# Designing an antibody Fv against a sensory rhodopsin transducer

The starting design was an antibody Fv modelled against strands and adjoining loops of the sensory rhodopsin transducer from *Caldicellulosiruptor*. All structures and effects were computed, not determined by experiment.

Target, possibly a single domain: MKHLGKKVWVIPDGYIPSEGSMSIPGHECLCIVNTGDSDAKVKLTVFFEDREPVESDYFIVKARRTIHTWLNKPELIGGLIIPKEVPYSLVVESDKEIVVQMSRLDTRLGNMALLSVIGFPIE

Starting design: VH: QVQLVQSGAEVKKPGASVKVSCKAFGYSNTNNRIHWVRQAPGQGLEWVGWISYYYDYTNYAQKFQGRVTMTRDTSISTAYMELSRLRSDDTAVYYCARKQFPGNIKDLKLYWGQGTMVTVSS VL: DIQMTQSPSSVSASVGDRVTIACRASQSVTLLVNWYQQRPGKAPQLLIYAADDLVSGVPSRFSGSGSGTDFTLTINSLQPEDFATYYCQQSYNLLRTFGGGTKLEIK

Modelled complex:
């Protein structure tokens, strides 16, 4: 029963694009894997350039499962509302070790621009 | 230390509206939502809704949809709940509440206003 | 809406007793249930969040357990200050709902 990863992760470059006009709407996806046998309780904190940070309530990544959660869906991220088209940084905290990645798909300009970044592990 | 102070008691007639305020003091790194909860005399707790403090985004219990409006004025750290077309069964104490994580993920605090009694009678 | 059903609606107990209060959700809420204590004439106070996390300063005789649809609050060795009404509440979706409450009375 081993939780791989770390409990605190930082992703400094967050940006939720507007949907765009393509069949796959633009989004930012938070990816978390919980390799252990206990549910992970997870909280997000978002930092902005020009306003105070905001925190989510808890959400759950179930034991031996992964999530791929779009960050524009408050019901899936502890009620946290992140504005579209505003730069932010993300801190992910968990009571169990997890592994965190973020991906962005931007479809606003008629092309698909995709990035994926592994989170920076802290502790 | 977070403190929530609500406006005073109100007596209203059926069909009127009431607007309750909730002012925050000592605010710092907290959850950005204000919840409203009511309790009729001798009854249980009933969630009314919440408002995002920074992004005028609201979520209301279905029972209150169309009759409740939550707003806020961030310049004076105050949230408001307005309930329209009052009925006698809207008589209750109305509470505001805010969550804070002052430490790590395991340190959740919940702060309540003192409550505002709203009495609806003919 | 997710319904939260509490049982029992009331219980009489003596100081030193162990009491268990149940809460059942109409659908899975994972671990996202809170427990509140309310004394007469006071605002509710959060005791437990995320099923089993005690709020700092809450006595260790309080504990929570459960996941999915079935949750319990347990009070070991009741003290005089524990006679109050207890509510569960789901925080799984944006539309929060409370259980109906359990009144704990001194016998």
């Amino acid at each position: 029963m081993k939780h791989l990863g770390k409990k605190v992760w930082v992703i400094p470059d967050g940006y939720i694009p507007s949907e765009g006009s393509m069949s796959i709407p633009g989004h930012e996806c938070l990816c978390i894997v919980n390799t252990g046998d206990s549910d992970a309780k997870v909280k997000l904190t978002v930092f902005f350039e020009d306003r105070e940070p905001v925190e989510s309530d808890y959400f759950i990544v179930k034991a031996r499962r992964t999530i791929h959660t779009w960050l524009n869906k408050p019901e899936l991220i502890g009620g946290l509302i992140i504005p579209k088209e505003v730069p932010y940084s993300l801190v992910v905290e968990s009571d169990k070790e997890i592994v965190v990645q973020m991906s962005r798909l931007d479809t606003r300009l008629g092309n698909m621009a995709l990035l994926s970044v592994i989170g920076f592990p802290i502790e | 230390q977070v403190q929530l102070v609500q406006s005073g008691a109100e007596v209203k007639k059926p069909g009127a509206s009431v607007k309750v305020s909730c002012k925050a003091f000592g605010y710092s790194n907290t959850n950005n939502r204000i919840h409203w909860v009511r309790q009729a005399p001798g009854q249980g707790l009933e969630w009314v809704g919440w408002i995002s403090y920074y992004y005028d985004y609201t979520n209301y219990a279905q029972k209150f949809q169309g009759r409740v409006t939550m707003t806020r004025d961030t310049s004076i750290s105050t949230a408001y709940m307005e309930l329209s077309r009052l009925r006698s069964d809207d008589t209750a104490v109305y509470y505001c509440a805010r969550k804070q994580f002052p430490g790590n993920i395991k340190d959740l605090k919940l702060y309540w206003g003192q409550g505002t009694m709203v009495t609806v009678s003919s | 809406d997710i319904q939260m059903t509490q049982s029992p609606s009331s219980v009489s107990a003596s100081v030193g007793d162990r009491v268990t209060i149940a809460c059942r959700a109409s659908q899975s809420v994972t671990l996202l249930v809170n427990w509140y204590q309310q004394r007469p004439g006071k605002a509710p106070q959060l005791l437990i969040y995320a099923a089993d996390d005690l709020v700092s300063g809450v006595p260790s005789r309080f504990s929570g357990s459960g996941s999915g649809t079935d949750f319990t609050l347990t009070i070991n060795s009741l003290q005089p200050e524990d006679f109050a009404t207890y509510y569960c509440q789901q925080s799984y979706n944006l539309l929060r709902t409370f259980g109906g409450g359990t009144k704990l009375e001194i016998k």

The prefixes H: and L: mark the binder's heavy and light chains, and unprefixed residues are the target's. Numbering is sequential along each chain.

H:Arg33, H:Lys99 and L:Arg96 formed salt bridges with Asp57, as L:Asp52 and L:Asp53 did with Lys41. CDR-H3 lay against Lys43 and Tyr58, the light chain covered Tyr58 and Ile60, and CDR-H2 aromatics gathered around Ile81. Each trial was built on and compared with the best design so far, called the reference.

## Trial 1

The replacements were H:asparagine 32 to proline and H:isoleucine 105 to methionine. The asparagine touched Val54. The isoleucine contacted Val42, Lys43, Tyr58, Glu93 and Ser94, with a backbone hydrogen bond to Tyr58.

The pair was predicted to improve binding and became the reference. Proline kept Val54, methionine traded Val42 for Lys41, and H:Thr30 and H:Arg33 gained hydrogen bonds to the Glu55 backbone. Proline may have steadied CDR-H1, but neither replacement was tested alone.

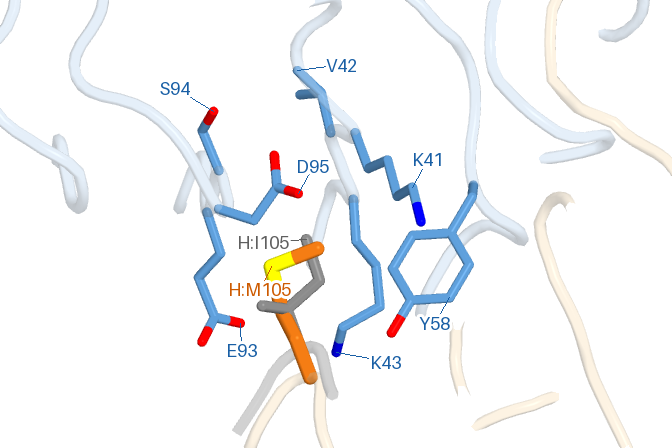
H:isoleucine 105 (gray) to methionine (orange), with target residues including Lys41, Lys43, Tyr58 and Glu93 in blue. Throughout, dashed lines are the polar contacts of just the one model drawn; only those that persist from model to model count as bonds in the text.

## Trial 2

H:arginine 33 to tyrosine accompanied H:methionine 105 to aspartate. The arginine paired with Asp57, touched Ser56 and hydrogen-bonded to the Glu55 and Gly79 backbones. The methionine lay among Lys41, Lys43, Tyr58, Glu93 and Ser94.

This was computed to be highly unfavorable. The binder could not be placed reliably, perhaps because charge pairing and nonpolar packing were removed together.

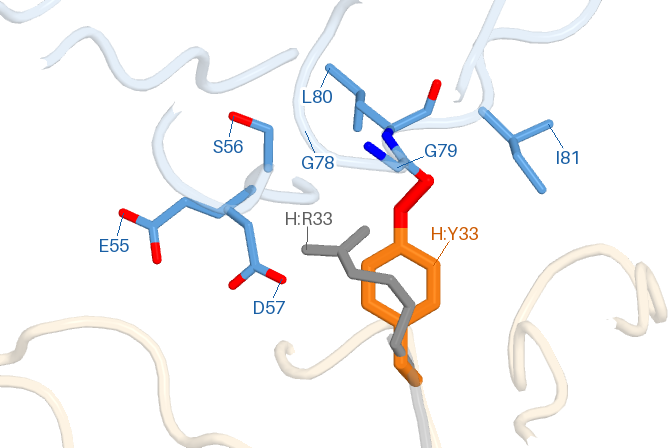
H:arginine 33 to tyrosine, near Glu55, Asp57 and Gly79.

## Trial 3

This trial combined H:methionine 105 to glutamine, at the Lys43 and Tyr58 contact, with L:threonine 30 to valine, where CDR-L1 met Ile60.

The combination was predicted to diminish binding sharply, and no dependable pose emerged. Glutamine may be too polar for methionine's place, although the valine could also be responsible.

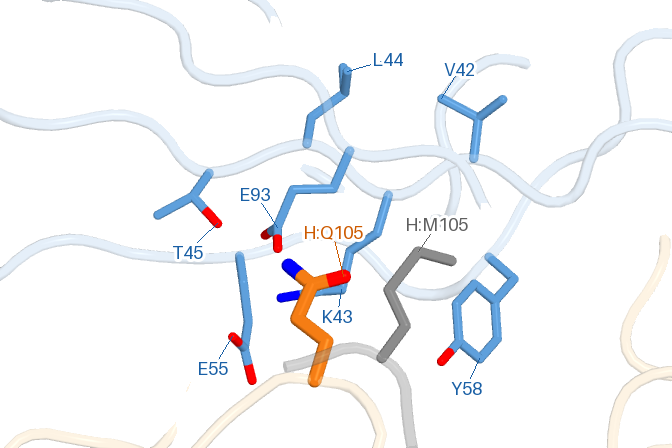
H:methionine 105 to glutamine, overlaid on the reference pose beside Lys43, Tyr58 and Glu93.

## Trial 4

H:arginine 33 to alanine shortened the CDR-H1 side chain that reached Glu55, Ser56, Asp57 and Gly79.

It was predicted to be severely damaging, leaving the binder's position uncertain. Arginine's salt bridge and hydrogen bonds probably anchored this loop, and a methyl group supplies neither.

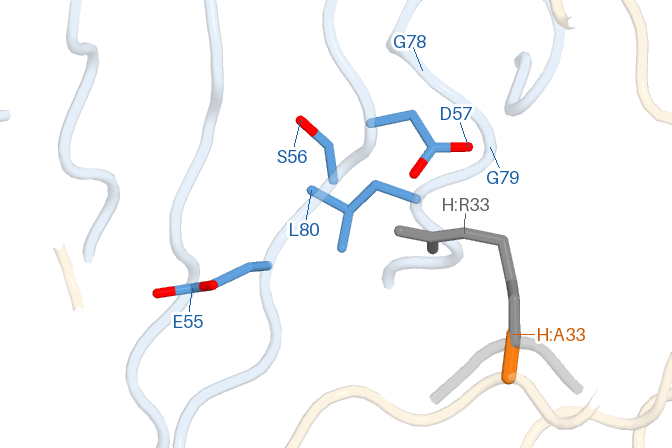
H:arginine 33 to alanine, with Glu55, Ser56, Asp57 and Gly79.

## Trial 5

H:leucine 110 to glutamate altered a CDR-H3 residue with no consistent target contact.

The replacement was predicted to be advantageous and was carried forward. Glutamate made no lasting contact either, and H:Lys99 lost its salt bridge with Asp57. The contacts did not explain the gain.

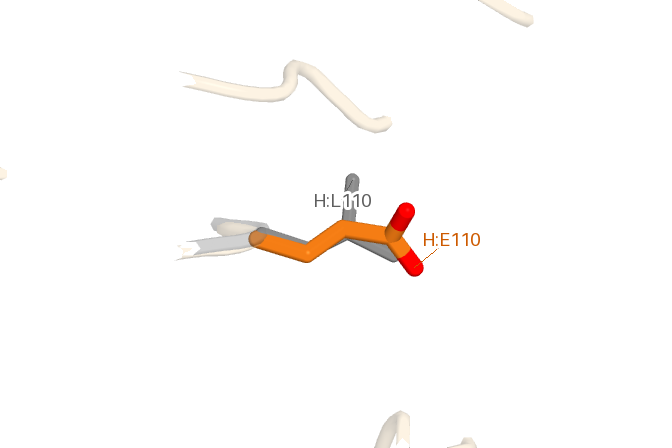
H:leucine 110 to glutamate, with no target residue near enough to draw.

## Trial 6

In CDR-L2, the replacement was L:alanine 50 to aspartate. Alanine rested against Lys41 and Tyr58, its backbone hydrogen-bonded to Lys41.

The result was computed to be strongly unfavorable. Aspartate formed a salt bridge with Lys41 but lost the backbone bond and the Tyr58 contact. L:Asp52 also lost Lys41, and H:Phe101 its hydrogen bond to Glu55. A larger, charged group probably fitted this tight spot poorly.

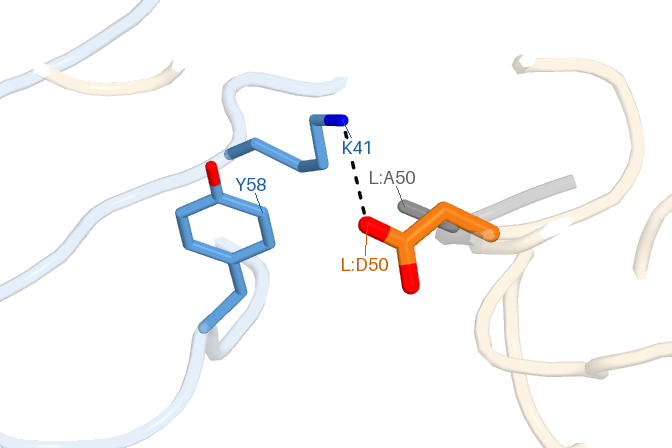
L:alanine 50 to aspartate, beside Lys41 and Tyr58.

## Trial 7

L:leucine 31 to phenylalanine changed a CDR-L1 residue touching Asp39, Lys41 and Ile60.

It was predicted to impair binding greatly. With no trustworthy pose to inspect, crowding by the rigid ring remained only a possible cause.

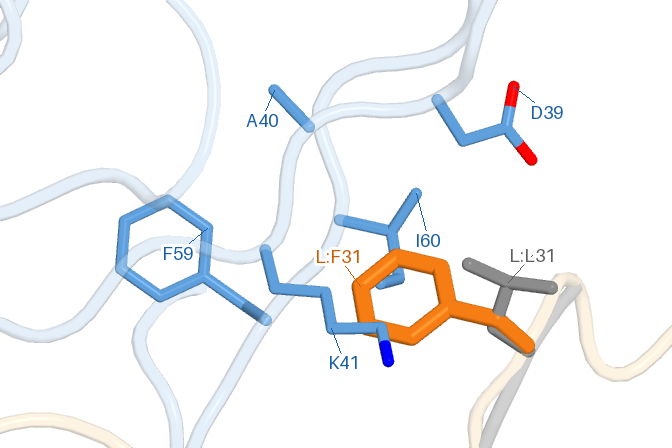
L:leucine 31 to phenylalanine, overlaid on the reference pose near Asp39, Lys41 and Ile60.

## Trial 8

H:tyrosine 55 to valine came with H:phenylalanine 101 to tyrosine. The former residue touched Ile81 and Pro83 from CDR-H2. The latter met Lys43, Glu55 and Tyr58 from CDR-H3, with a backbone hydrogen bond to Glu55.

Predicted to boost binding, this variant became the reference. Valine retained only Ile81, tyrosine kept phenylalanine's contacts, and H:Met105 lost Lys41. No new contact accounted for the improvement.

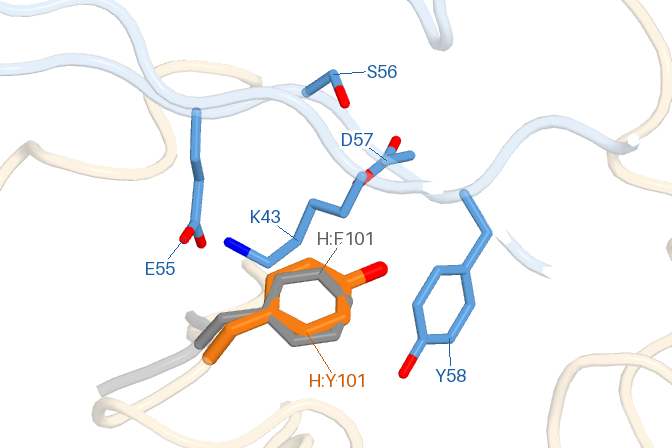
H:phenylalanine 101 to tyrosine, among Lys43, Glu55 and Tyr58.

## Trial 9

The replacements were L:leucine 32 to lysine and L:aspartate 52 to glutamate. Leucine covered Tyr58 and Ile60, while aspartate paired with Lys41.

Together they were predicted to be very damaging. The binder shifted, neither new residue held a steady contact, and H:Met105 lost its hydrogen bond to Tyr58. Placing a charge on a hydrophobic patch was a plausible cause, though not an isolated one.

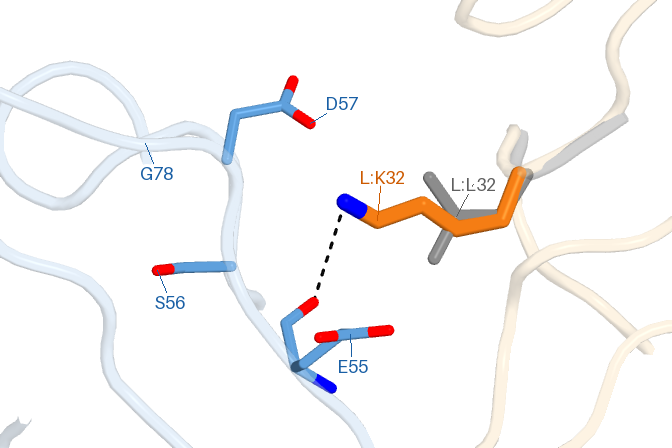
L:leucine 32 to lysine, with the old binder overlaid on the new pose near Glu55, Ser56, Asp57 and Gly78.

## Trial 10

H:tyrosine 101 to phenylalanine restored the original ring against Lys43, Glu55 and Tyr58.

The reversal was predicted to be tolerated, with essentially no change, so the reference kept tyrosine. Contacts were the same. The hydroxyl appeared dispensable, suggesting that trial 8 owed more to H:Val55.

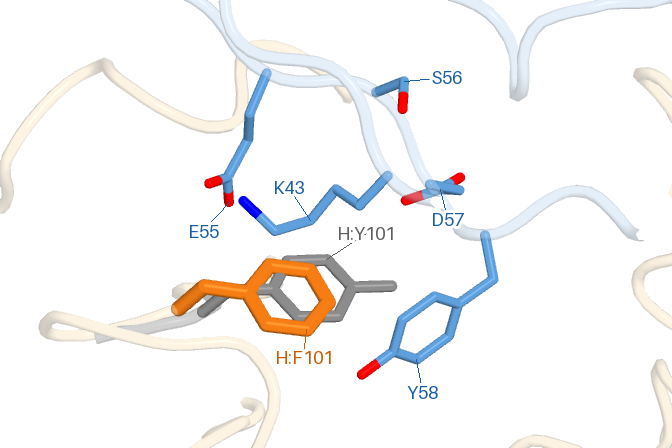
H:tyrosine 101 to phenylalanine, beside Lys43, Glu55 and Tyr58.

## Trial 11

H:asparagine 31 to isoleucine replaced a CDR-H1 amide that touched Glu55 and hydrogen-bonded to Asp57.

This was computed to be markedly unfavorable. Isoleucine only grazed Glu55 and lacked the hydrogen bond. Although H:Lys99 regained its salt bridge, the acidic surface apparently needed a polar partner here.

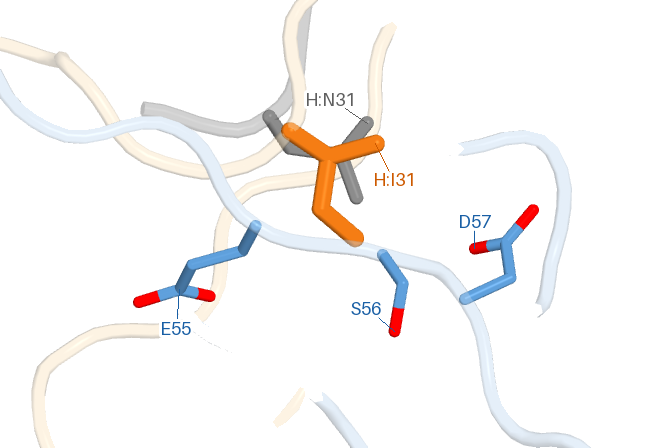
H:asparagine 31 to isoleucine, facing Glu55, Ser56 and Asp57.

## Trial 12

H:arginine 33 to leucine was paired with H:tyrosine 54 to methionine. Arginine engaged Glu55, Ser56, Asp57 and Gly79, and the CDR-H2 tyrosine touched Arg51 and Val54.

The pair was predicted to diminish binding. Leucine scarcely reached Asp57 and Gly79, and methionine kept only Val54. Losing arginine's polar bonds probably contributed, as trial 4 suggested.

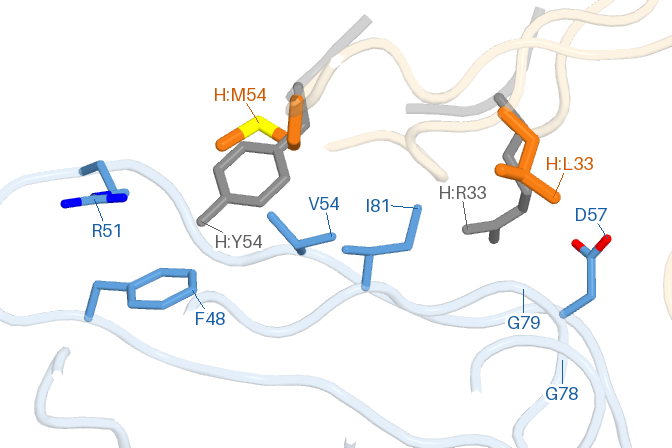
H:arginine 33 to leucine and H:tyrosine 54 to methionine, near Arg51, Val54, Asp57 and Gly79.

## Trial 13

H:tyrosine 101 to arginine put a positive charge where the ring met Lys43, Glu55 and Tyr58.

The effect was computed to be about neutral, and the reference stood. Arginine gained a salt bridge with Glu55, perhaps offset by losing Tyr58 and sitting near the like-charged Lys43.

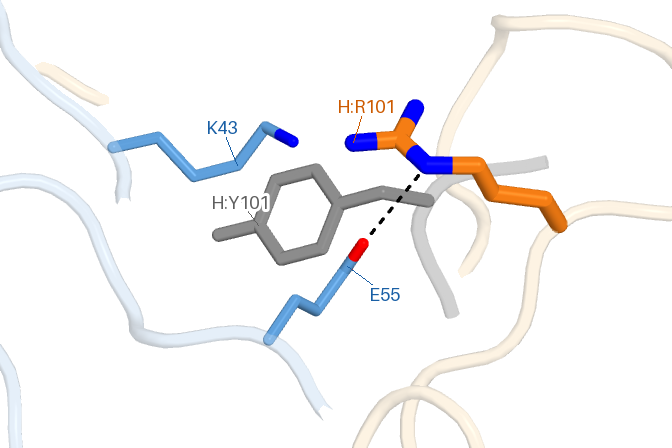
H:tyrosine 101 to arginine, with the old binder overlaid on the new pose beside Lys43 and Glu55.

## Trial 14

This trial joined H:methionine 105 to glutamate with L:leucine 32 to serine. Both old residues touched Tyr58. Methionine also met Lys43, Glu93 and Ser94, and leucine met Ile60.

The replacements were predicted to impair binding severely, and the pose was unresolved. Both removed nonpolar surface around Tyr58, and Glu93 may have repelled the glutamate, but their effects could not be separated.

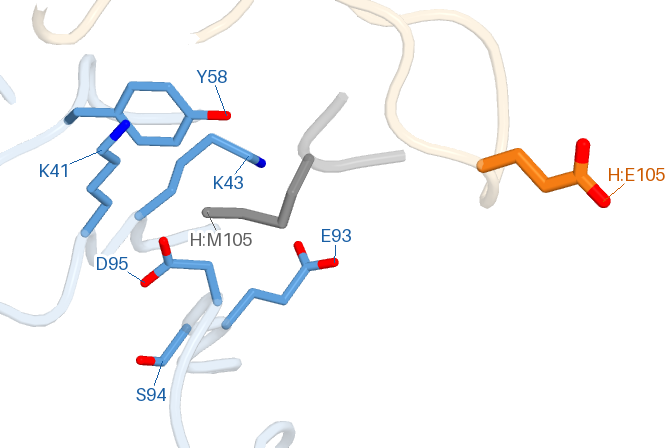
H:methionine 105 to glutamate, overlaid on the reference pose among Lys43, Tyr58 and Glu93.

## Trial 15

H:arginine 33 to tryptophan exchanged the partner of Asp57 and the Glu55 and Gly79 backbones for a large aromatic.

It was predicted to be damaging. Tryptophan lay against Glu55, Ser56 and Gly79 without arginine's polar bonds. Asp57 gained bonds with H:Lys99 and H:Tyr101 but lost one with H:Asn31. The retained packing may explain why tryptophan cost less than alanine.

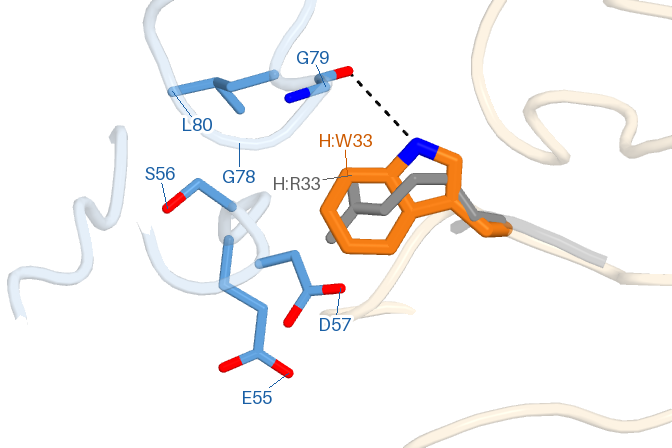
H:arginine 33 to tryptophan, near Glu55, Ser56, Asp57 and Gly79.

## Trial 16

L:threonine 30 to aspartate introduced a charge where CDR-L1 touched Ile60.

This was computed to be favorable and was kept. Aspartate preserved that contact and added a salt bridge with Lys62, the likely source of the gain. Elsewhere, H:Tyr57 reached Pro74, H:Met105 regained Lys41, and H:Lys99 again paired with Asp57.

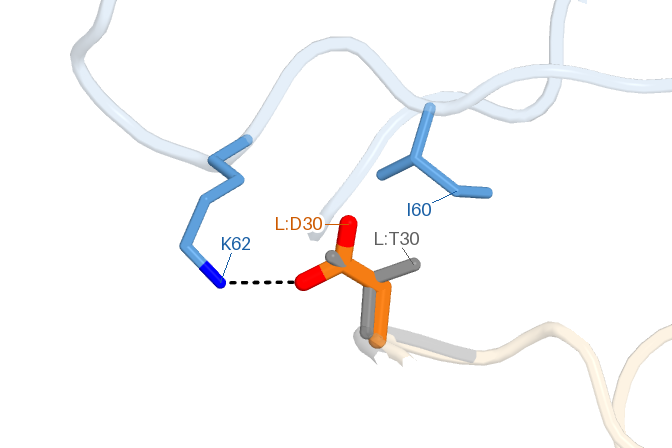
L:threonine 30 to aspartate, beside Ile60 and Lys62.

## The final design and what the target favors

Trial 16 gave the best design, predicted to improve binding greatly over the start. It carried H:Pro32, H:Val55, H:Tyr101, H:Met105, H:Glu110 and L:Asp30.

Final design: VH: QVQLVQSGAEVKKPGASVKVSCKAFGYSNTNPRIHWVRQAPGQGLEWVGWISYYVDYTNYAQKFQGRVTMTRDTSISTAYMELSRLRSDDTAVYYCARKQYPGNMKDLKEYWGQGTMVTVSS VL: DIQMTQSPSSVSASVGDRVTIACRASQSVDLLVNWYQQRPGKAPQLLIYAADDLVSGVPSRFSGSGSGTDFTLTINSLQPEDFATYYCQQSYNLLRTFGGGTKLEIK

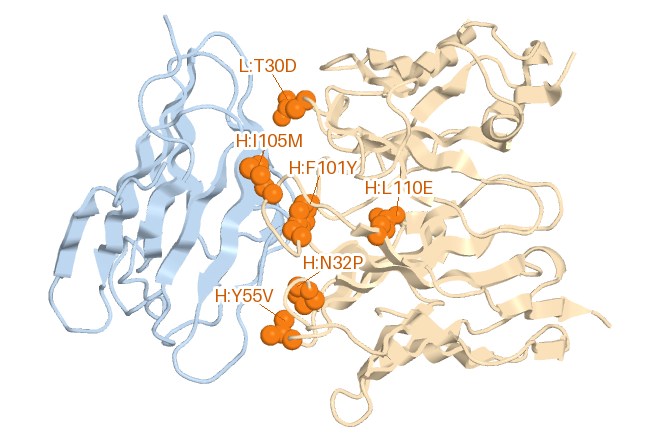
The final complex, with the target pale blue, the binder pale orange and side chains that differ from the start as orange spheres.

The predictions favored positive charges and hydrogen-bond donors facing the acidic loop from Glu55 to Asp57, especially H:Arg33 and H:Asn31, alongside the untested H:Lys99 and L:Arg96. Around Tyr58 and Ile60, they favored nonpolar side chains of fitting size: H:Met105, L:Leu31, L:Leu32 and the small L:Ala50. Acidic residues suited the neighboring lysines, with L:Asp52 and L:Asp53 meeting Lys41 and L:Asp30 meeting Lys62. Position H:101 accepted tyrosine, phenylalanine or arginine.

The predictions argued against nonpolar replacements at H:31 or H:33, phenylalanine at L:31 and aspartate at L:50. Polar or charged side chains at H:105 and L:32 also looked best avoided, although that evidence came only from paired replacements.